A binder for this site on a muconolactone isomerase domain-containing protein from Dictyobacter faced a mixed chemical problem. Nonpolar side chains lay among glutamines and charged residues, so covering the greasy surface also meant accommodating polar groups that would otherwise interact with water.

Target sequence: MKWMIDITFKEGSQAELGQLVQQERQHVAEGKAQGLIDGLYISAPDVARPQVWIIVNGDTEEQVRQYLSTFPMFPYMTPTIIKLV

Starting minibinder, 94 residues: NEEEEEEEGLTEDERMIRRLKRLLWILVFAFLDLTLRVDEAVEANAESPEEREELEEIAEIIRDIAEEIIFRMMEILRRLLERVERRLRRRRRQ

Folding the sequences together gives this model.
Amino acid sequence: MKWMIDITFKEGSQAELGQLVQQERQHVAEGKAQGLIDGLYISAPDVARPQVWIIVNGDTEEQVRQYLSTFPMFPYMTPTIIKLV
Amino acid sequence: NEEEEEEEGLTEDERMIRRLKRLLWILVFAFLDLTLRVDEAVEANAESPEEREELEEIAEIIRDIAEEIIFRMMEILRRLLERVERRLRRRRRQ
């Protein structure tokens, strides 16, 4: 079962997020290798609102939310989880 | 009425703060985008485990160089942002 996670980030977290980029990259790479992440997309650098969209595999919203909580950037995320058909 | 229009608009300091925060977001997301695109390039071009290891070593160097550059730029912008924010606070208290 697939889920889309629409992520925005808390204002004022830019420095903390910058320090976590390489850890986040590693976590994403591992998730793709394990089949947990189908795709990840980020807003273009020149748009006004930074945003990330992730397509993940999971059986329940709770499992997906638990997986999302393992992301290094999670403390600064404001996620919306959407079930896909 | 120019005075009414100026009172309804953002102050110059508030506009500068907004712009600096946007530049910080641009840097963070450019760095994240770069790291993800480098990973995609490794996956798309590696044809053996040995080649993948070689490409990953190059990718790591690229990511580390980008990180150093991005962190230096962000530090400069952060200092400018702090300076403008302090100036705005002083002006609002006067």

The binder's first helix lay across target residues including F9, V21 and I42, while its second ran past the target's G18, Q19 and Q22. All structures and mutation effects described here were predicted by computer, not measured. Each design was made from and compared with the working design, the best so far, which was initially the starting sequence.

## Design 1: F31L and R52G

F31L with R52G was computed to be unfavorable. Binder F31 had rested against target V21 and Q22, whereas leucine reached only V21. Binder position 52 had no lasting target contact, although glycine can destabilize a helix, so either mutation could have been responsible.

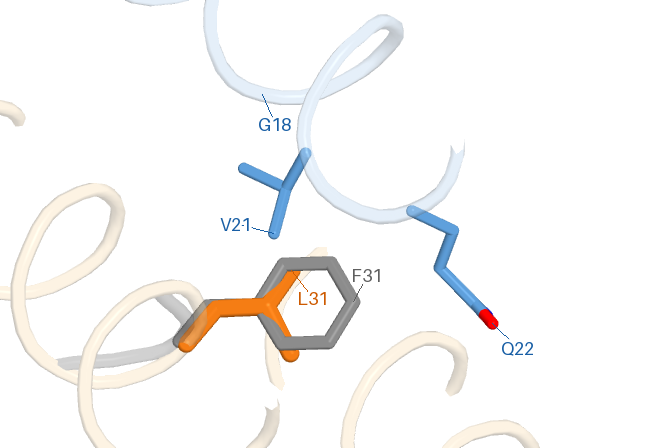
Close-up of F31L, with the old side chain in gray, the new one in orange, and target G18, V21 and Q22 in blue. Dashes in these pictures mark polar contacts in a single prediction; only those that persist from model to model count as bonds in the text.

## Design 2: L24Q and E67K

With L24Q and E67K, predicted affinity was lower. Glutamine kept leucine's contact with target Q14. Lysine, however, only grazed target Q22, which lost its hydrogen bonds to both binder E67 and D64. A carboxylate can accept a hydrogen bond from a glutamine amide and lysine's amino group cannot, which may explain the decline.

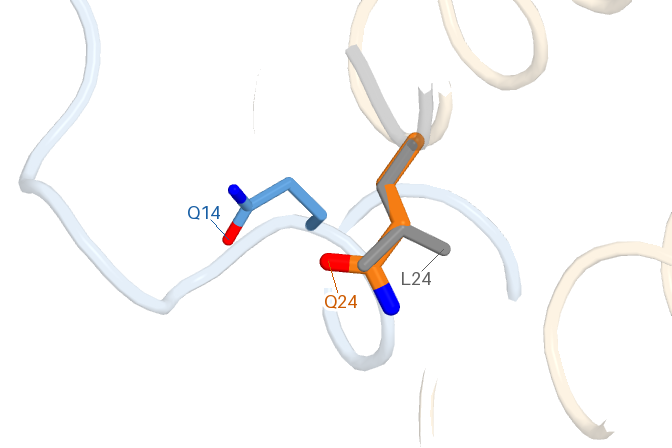
L24Q beside target Q14.

## Design 3: F31L and L36K

Pairing F31L with L36K weakened the modelled interaction. Binder L31 again missed target Q22. Binder K36 settled against target L40, which leucine had only brushed, but contacts elsewhere with target L17 and I42 disappeared. Both the missing ring and a charge beside nonpolar residues were plausible costs.

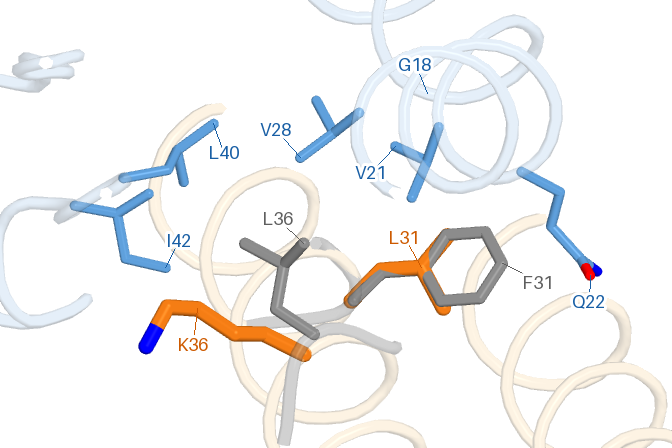
F31L and L36K with target V21, Q22, L40 and I42.

## Design 4: D64V and E67Q

D64V and E67Q were predicted to impair binding. Both original acids had formed hydrogen bonds with target Q22. Binder Q67 preserved one, but valine, whose side chain cannot hydrogen-bond, made no stable contact. This suggested that the target's glutamine was better served by the pair of acids.

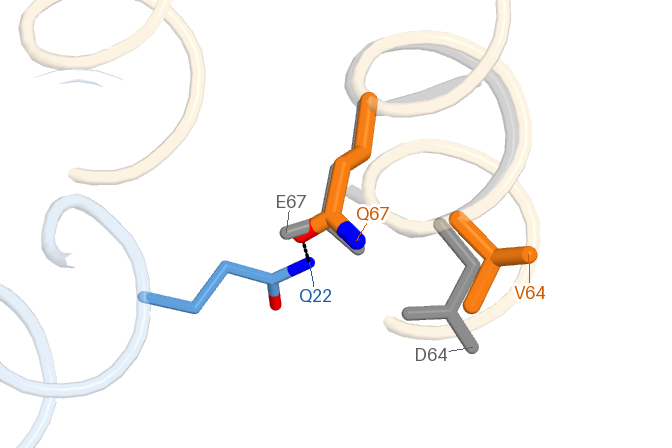
E67Q and D64V around target Q22.

## Design 5: D39S and E56L

After D39S and E56L, predicted affinity was much lower. Binder D39 had formed a salt bridge with target R25, which the short, neutral serine scarcely reached. E56L removed another acid near that arginine, and binder D64 lost its hydrogen bond to target Q22. Loss of charge pairing was a likely cause.

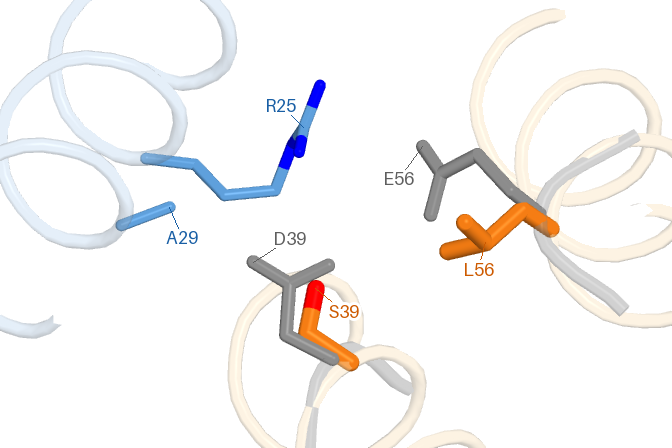
D39S and E56L with target R25 and A29.

## Design 6: R22K and E40N

R22K and E40N were predicted to be tolerated, with no clear gain, and were not kept. Binder R22 had donated a hydrogen bond to the backbone of target D46; lysine instead leaned on target A48. Binder position 40 had no steady partner before or after. The hydrogen bond therefore appeared replaceable.

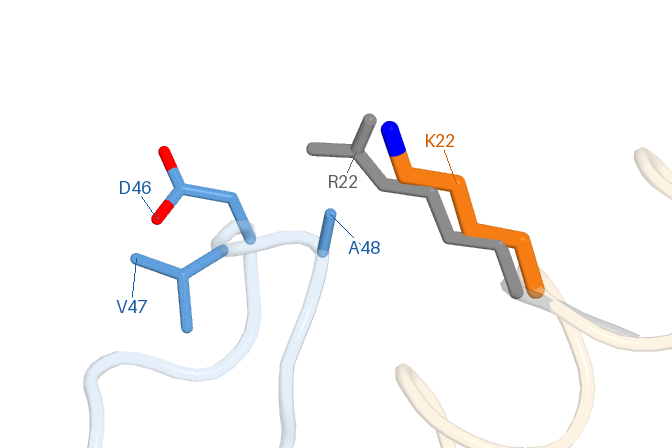
R22K beside target D46, V47 and A48.

## Design 7: K21E and L24D

K21E and L24D left predicted affinity about the same, so the working design stood. Binder K21 had skimmed target E11 and Q14, and glutamate skimmed only Q14. Aspartate maintained leucine's contact with target Q14, suggesting that binder position 24 did not need to be hydrophobic.

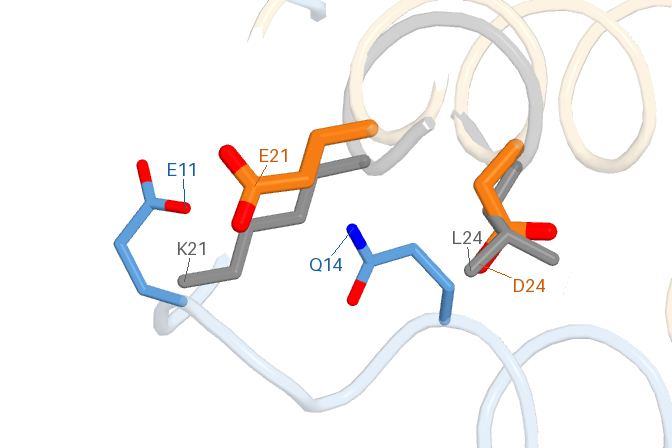
K21E and L24D near target E11 and Q14.

## Design 8: V28F and F31L

V28F with F31L was computed to be strongly unfavorable. The binder's V28 had touched target Q14 and L17, while phenylalanine reached target F9, L17, V21 and M73. Meanwhile, binder L31 missed target Q22, and binder L32 came off target V21. The bulky new ring may have disturbed its neighbors' fit, showing how a wider reach need not mean better packing.

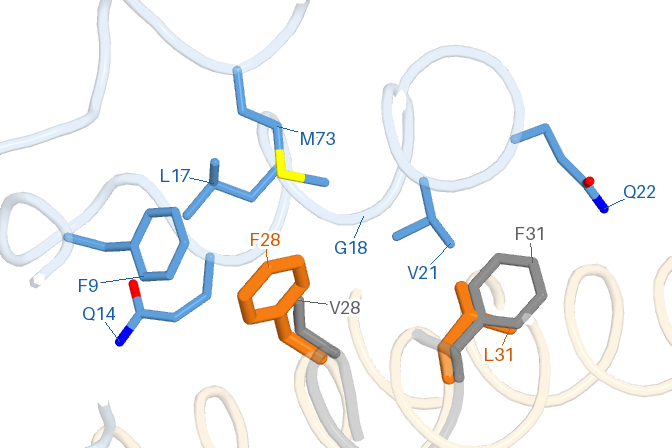
V28F and F31L among target F9, L17, V21, Q22 and M73.

## Design 9: W25F and F29R

With W25F and F29R, the modelled interaction became far weaker. The original binder rings had covered a largely nonpolar patch including target F9, L17, I42, P50 and V52. The binder now sat differently, with its F25 against target M4, I82 and L84 and its R29 lacking a stable partner. Burying arginine in the old patch would probably have been costly, though losing tryptophan's broad ring and its hydrogen bond to target E11 could also have mattered.

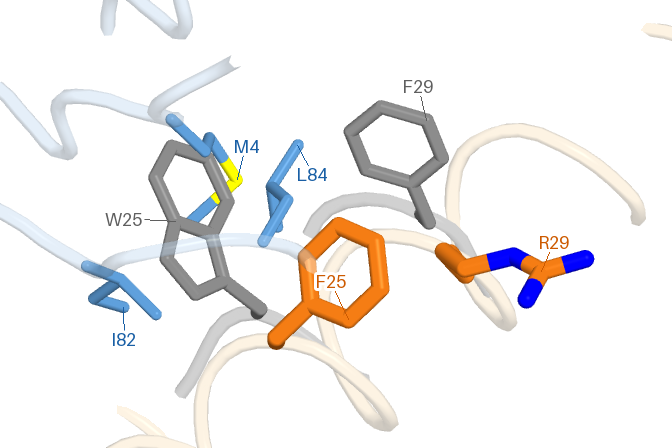
W25F and F29R, with the old binder overlaid on the new pose, and target M4, I82 and L84.

## Design 10: R63N and F71L

R63N and F71L were computed to be roughly neutral and were not retained. Asparagine removed a positive charge close to target R25 but also gave up most of the contact with it, effects that may have cancelled. Leucine covered target G18 and Q19 as binder F71 had, so a ring seemed unnecessary there.

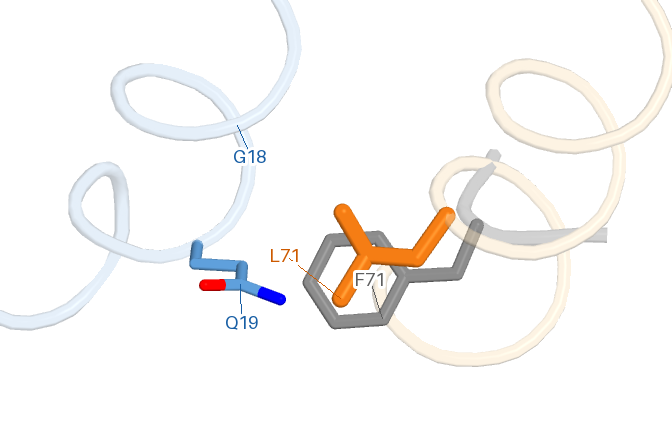
F71L against target G18 and Q19.

## Design 11: L24I and F71A

The combination of L24I and F71A was predicted to be damaging. Isoleucine still met target Q14, but alanine no longer reached target G18 and Q19, and binder M74 lost contact with target Q14. Set beside the tolerated leucine, this suggested that binder position 71 needed some bulk.

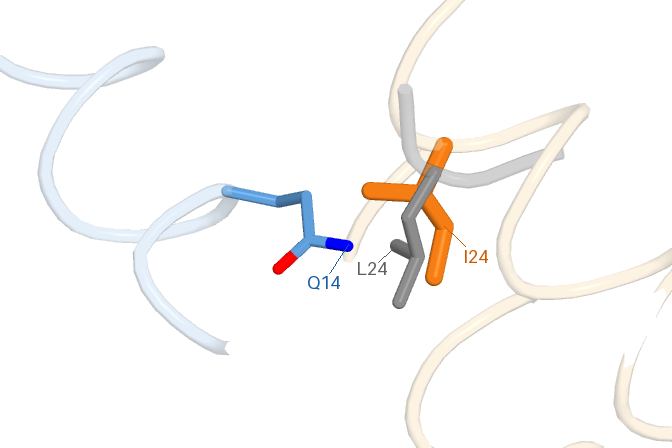
L24I next to target Q14.

## Design 12: L24K and E56D

L24K and E56D made little difference to predicted affinity, and the starting sequence remained the working design. Lysine lay against target Q14, while the shorter acid lost a glancing contact with target R25. Binder position 24 had now accepted either charge, as might be expected at a partly exposed edge.

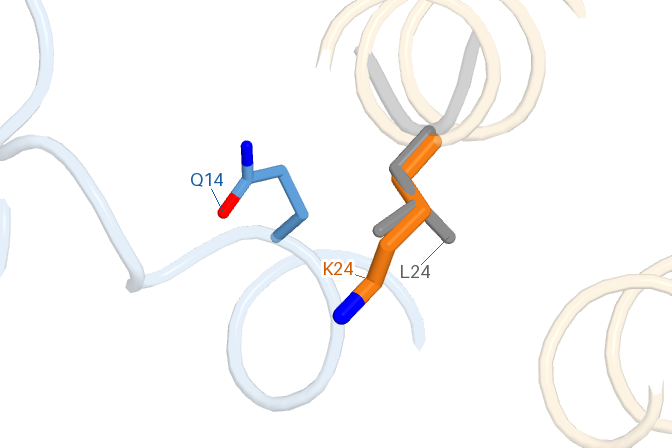
L24K alongside target Q14.

## Design 13: K21R and L24Q

K21R with L24Q was predicted to improve binding, and this became the working design. Where binder K21 had made only light contact, arginine formed a backbone hydrogen bond with target Q14. Binder Q24 stayed against that same residue, and binder M74 gained contact with target A15. The new bond was a plausible source of the gain, but neither mutation was tested alone.

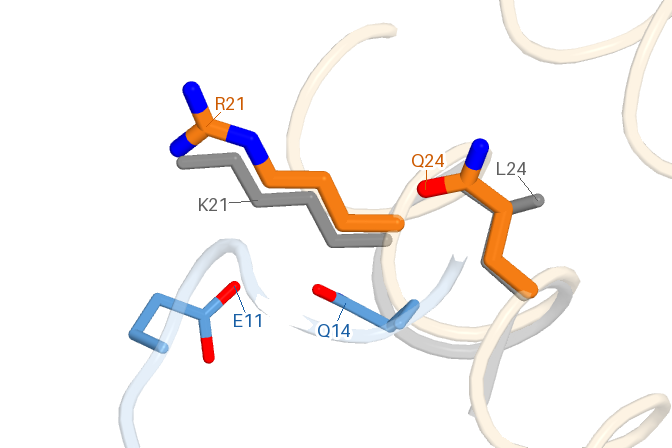
K21R and L24Q with target E11 and Q14.

## Design 14: L36Y and E40D

Adding L36Y and E40D was computed to be favorable, and both joined K21R and L24Q in the working design. Binder L36 had by then been resting on target L40 and I42. Tyrosine gave up I42 but spanned the target's R25, V28 and L40. Its ring, suited to both aliphatic groups and arginine, probably contributed more than binder D40, which had no persistent target contact.

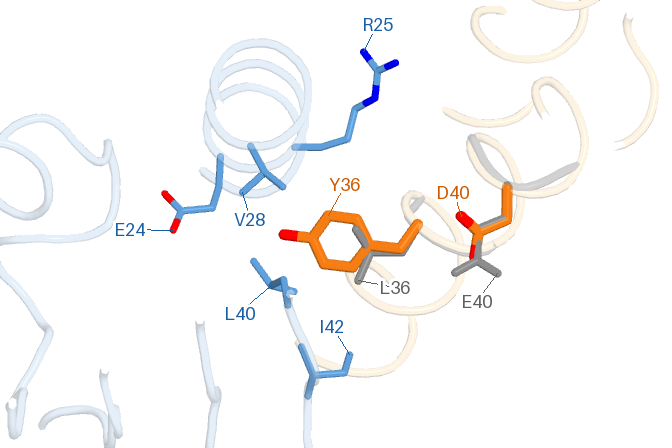
L36Y and E40D with target R25, V28, L40 and I42.

## Design 15: F29V and E67H

F29V and E67H were predicted to be severely damaging. Binder F29 had fitted among target F9, I42, P50, Q51 and V52, whereas valine reached only P45 and P50. Histidine touched target Q22 without glutamate's hydrogen bond. Valine was probably too small for the patch despite being nonpolar, although the lost bond may have added to the cost.

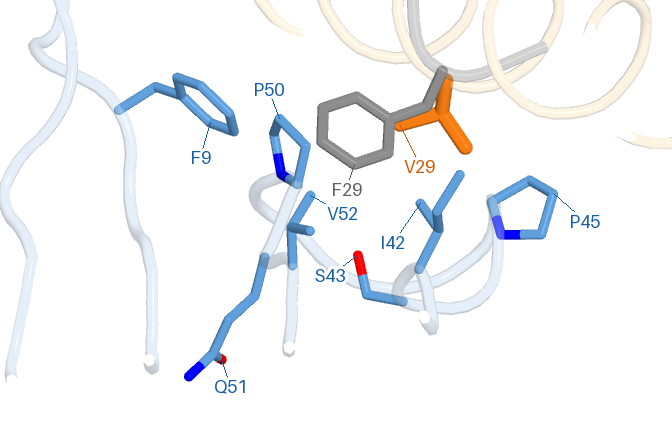
F29V among target F9, I42, P45, P50, Q51 and V52.

## Design 16: D39N and E67Q

With D39N and E67Q, the modelled interaction got weaker. Binder Q67 kept both packing and hydrogen bonding with target Q22, but binder N39 lost the salt bridge and hardly met target R25. Because asparagine is close to aspartate in size, the result pointed to a need for charge, though both mutations removed an acid.

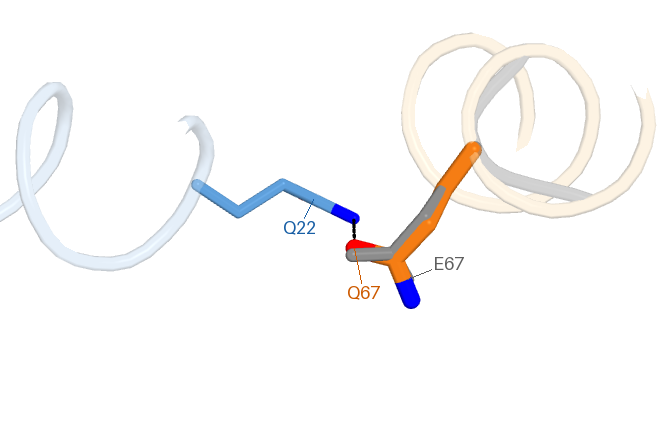
E67Q beside target Q22.

## Design 17: F31L and E67D

F31L and E67D lowered predicted affinity. Leucine again fell short of target Q22. The shorter acid touched that glutamine without hydrogen bonding, and binder D64 lost its bond too. A new hydrogen bond from binder T35 to target Q22 apparently did not compensate.

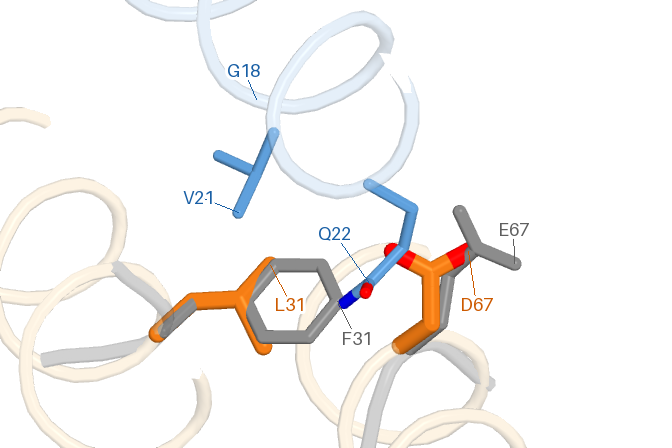
F31L and E67D with target G18, V21 and Q22.

## Design 18: Q24E and F31L

Q24E together with F31L was predicted to impair binding. Glutamate remained against target Q14, but binder R21 lost its backbone hydrogen bond there, and binder M74 left target A15. Leucine once more contacted target V21 alone. Every design containing F31L had lower predicted affinity, which implicated the missing ring without isolating it.

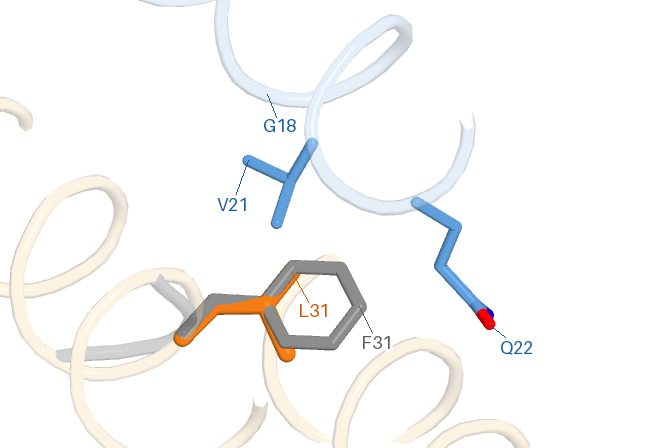
F31L near target G18, V21 and Q22.

## What the predictions favored

The best overall was design 14, carrying K21R, L24Q, L36Y and E40D. Its predicted affinity was much higher than that of the starting sequence, and its interface was modelled with confidence.

Final sequence: NEEEEEEEGLTEDERMIRRLRRLQWILVFAFLDLTYRVDDAVEANAESPEEREELEEIAEIIRDIAEEIIFRMMEILRRLLERVERRLRRRRRQ

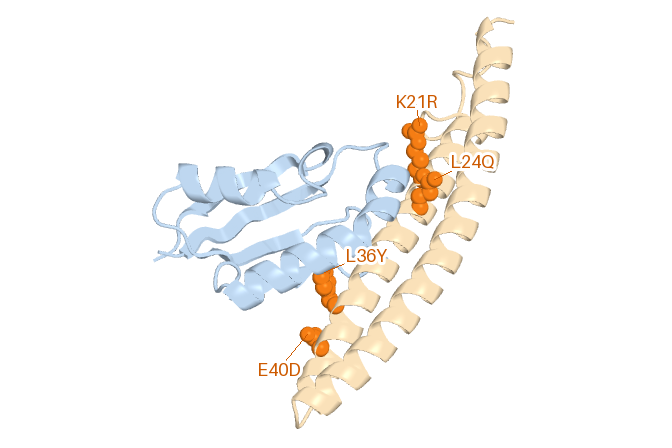
The whole final complex, with the target in pale blue, the binder in pale orange, and side chains that differ from the start as orange spheres.

The predictions favored an aromatic face on the binder's first helix, with W25 and F29 covering the patch around target F9 and P50, and F31 spanning target V21 and Q22. Binder Y36 extended this face toward target R25, V28 and L40. Among these rings, a compact valine appeared to suit binder position 28, while binder position 71 on the second helix accepted either phenylalanine or leucine.

Around this core, they favored specific polar partners: binder D39 for target R25, binder D64 and E67 for target Q22, and binder R21, introduced with Q24, for target Q14. Binder positions 22, 24, 40 and 63 seemed more permissive.

Since mutations always came in pairs, individual preferences remained inferences. Within that limit, the predictions argued against a small or charged residue at binder position 29, leucine at 31, a large ring at 28, lysine at 36 and alanine at 71, and against removing the acids that paired with target Q22 and R25.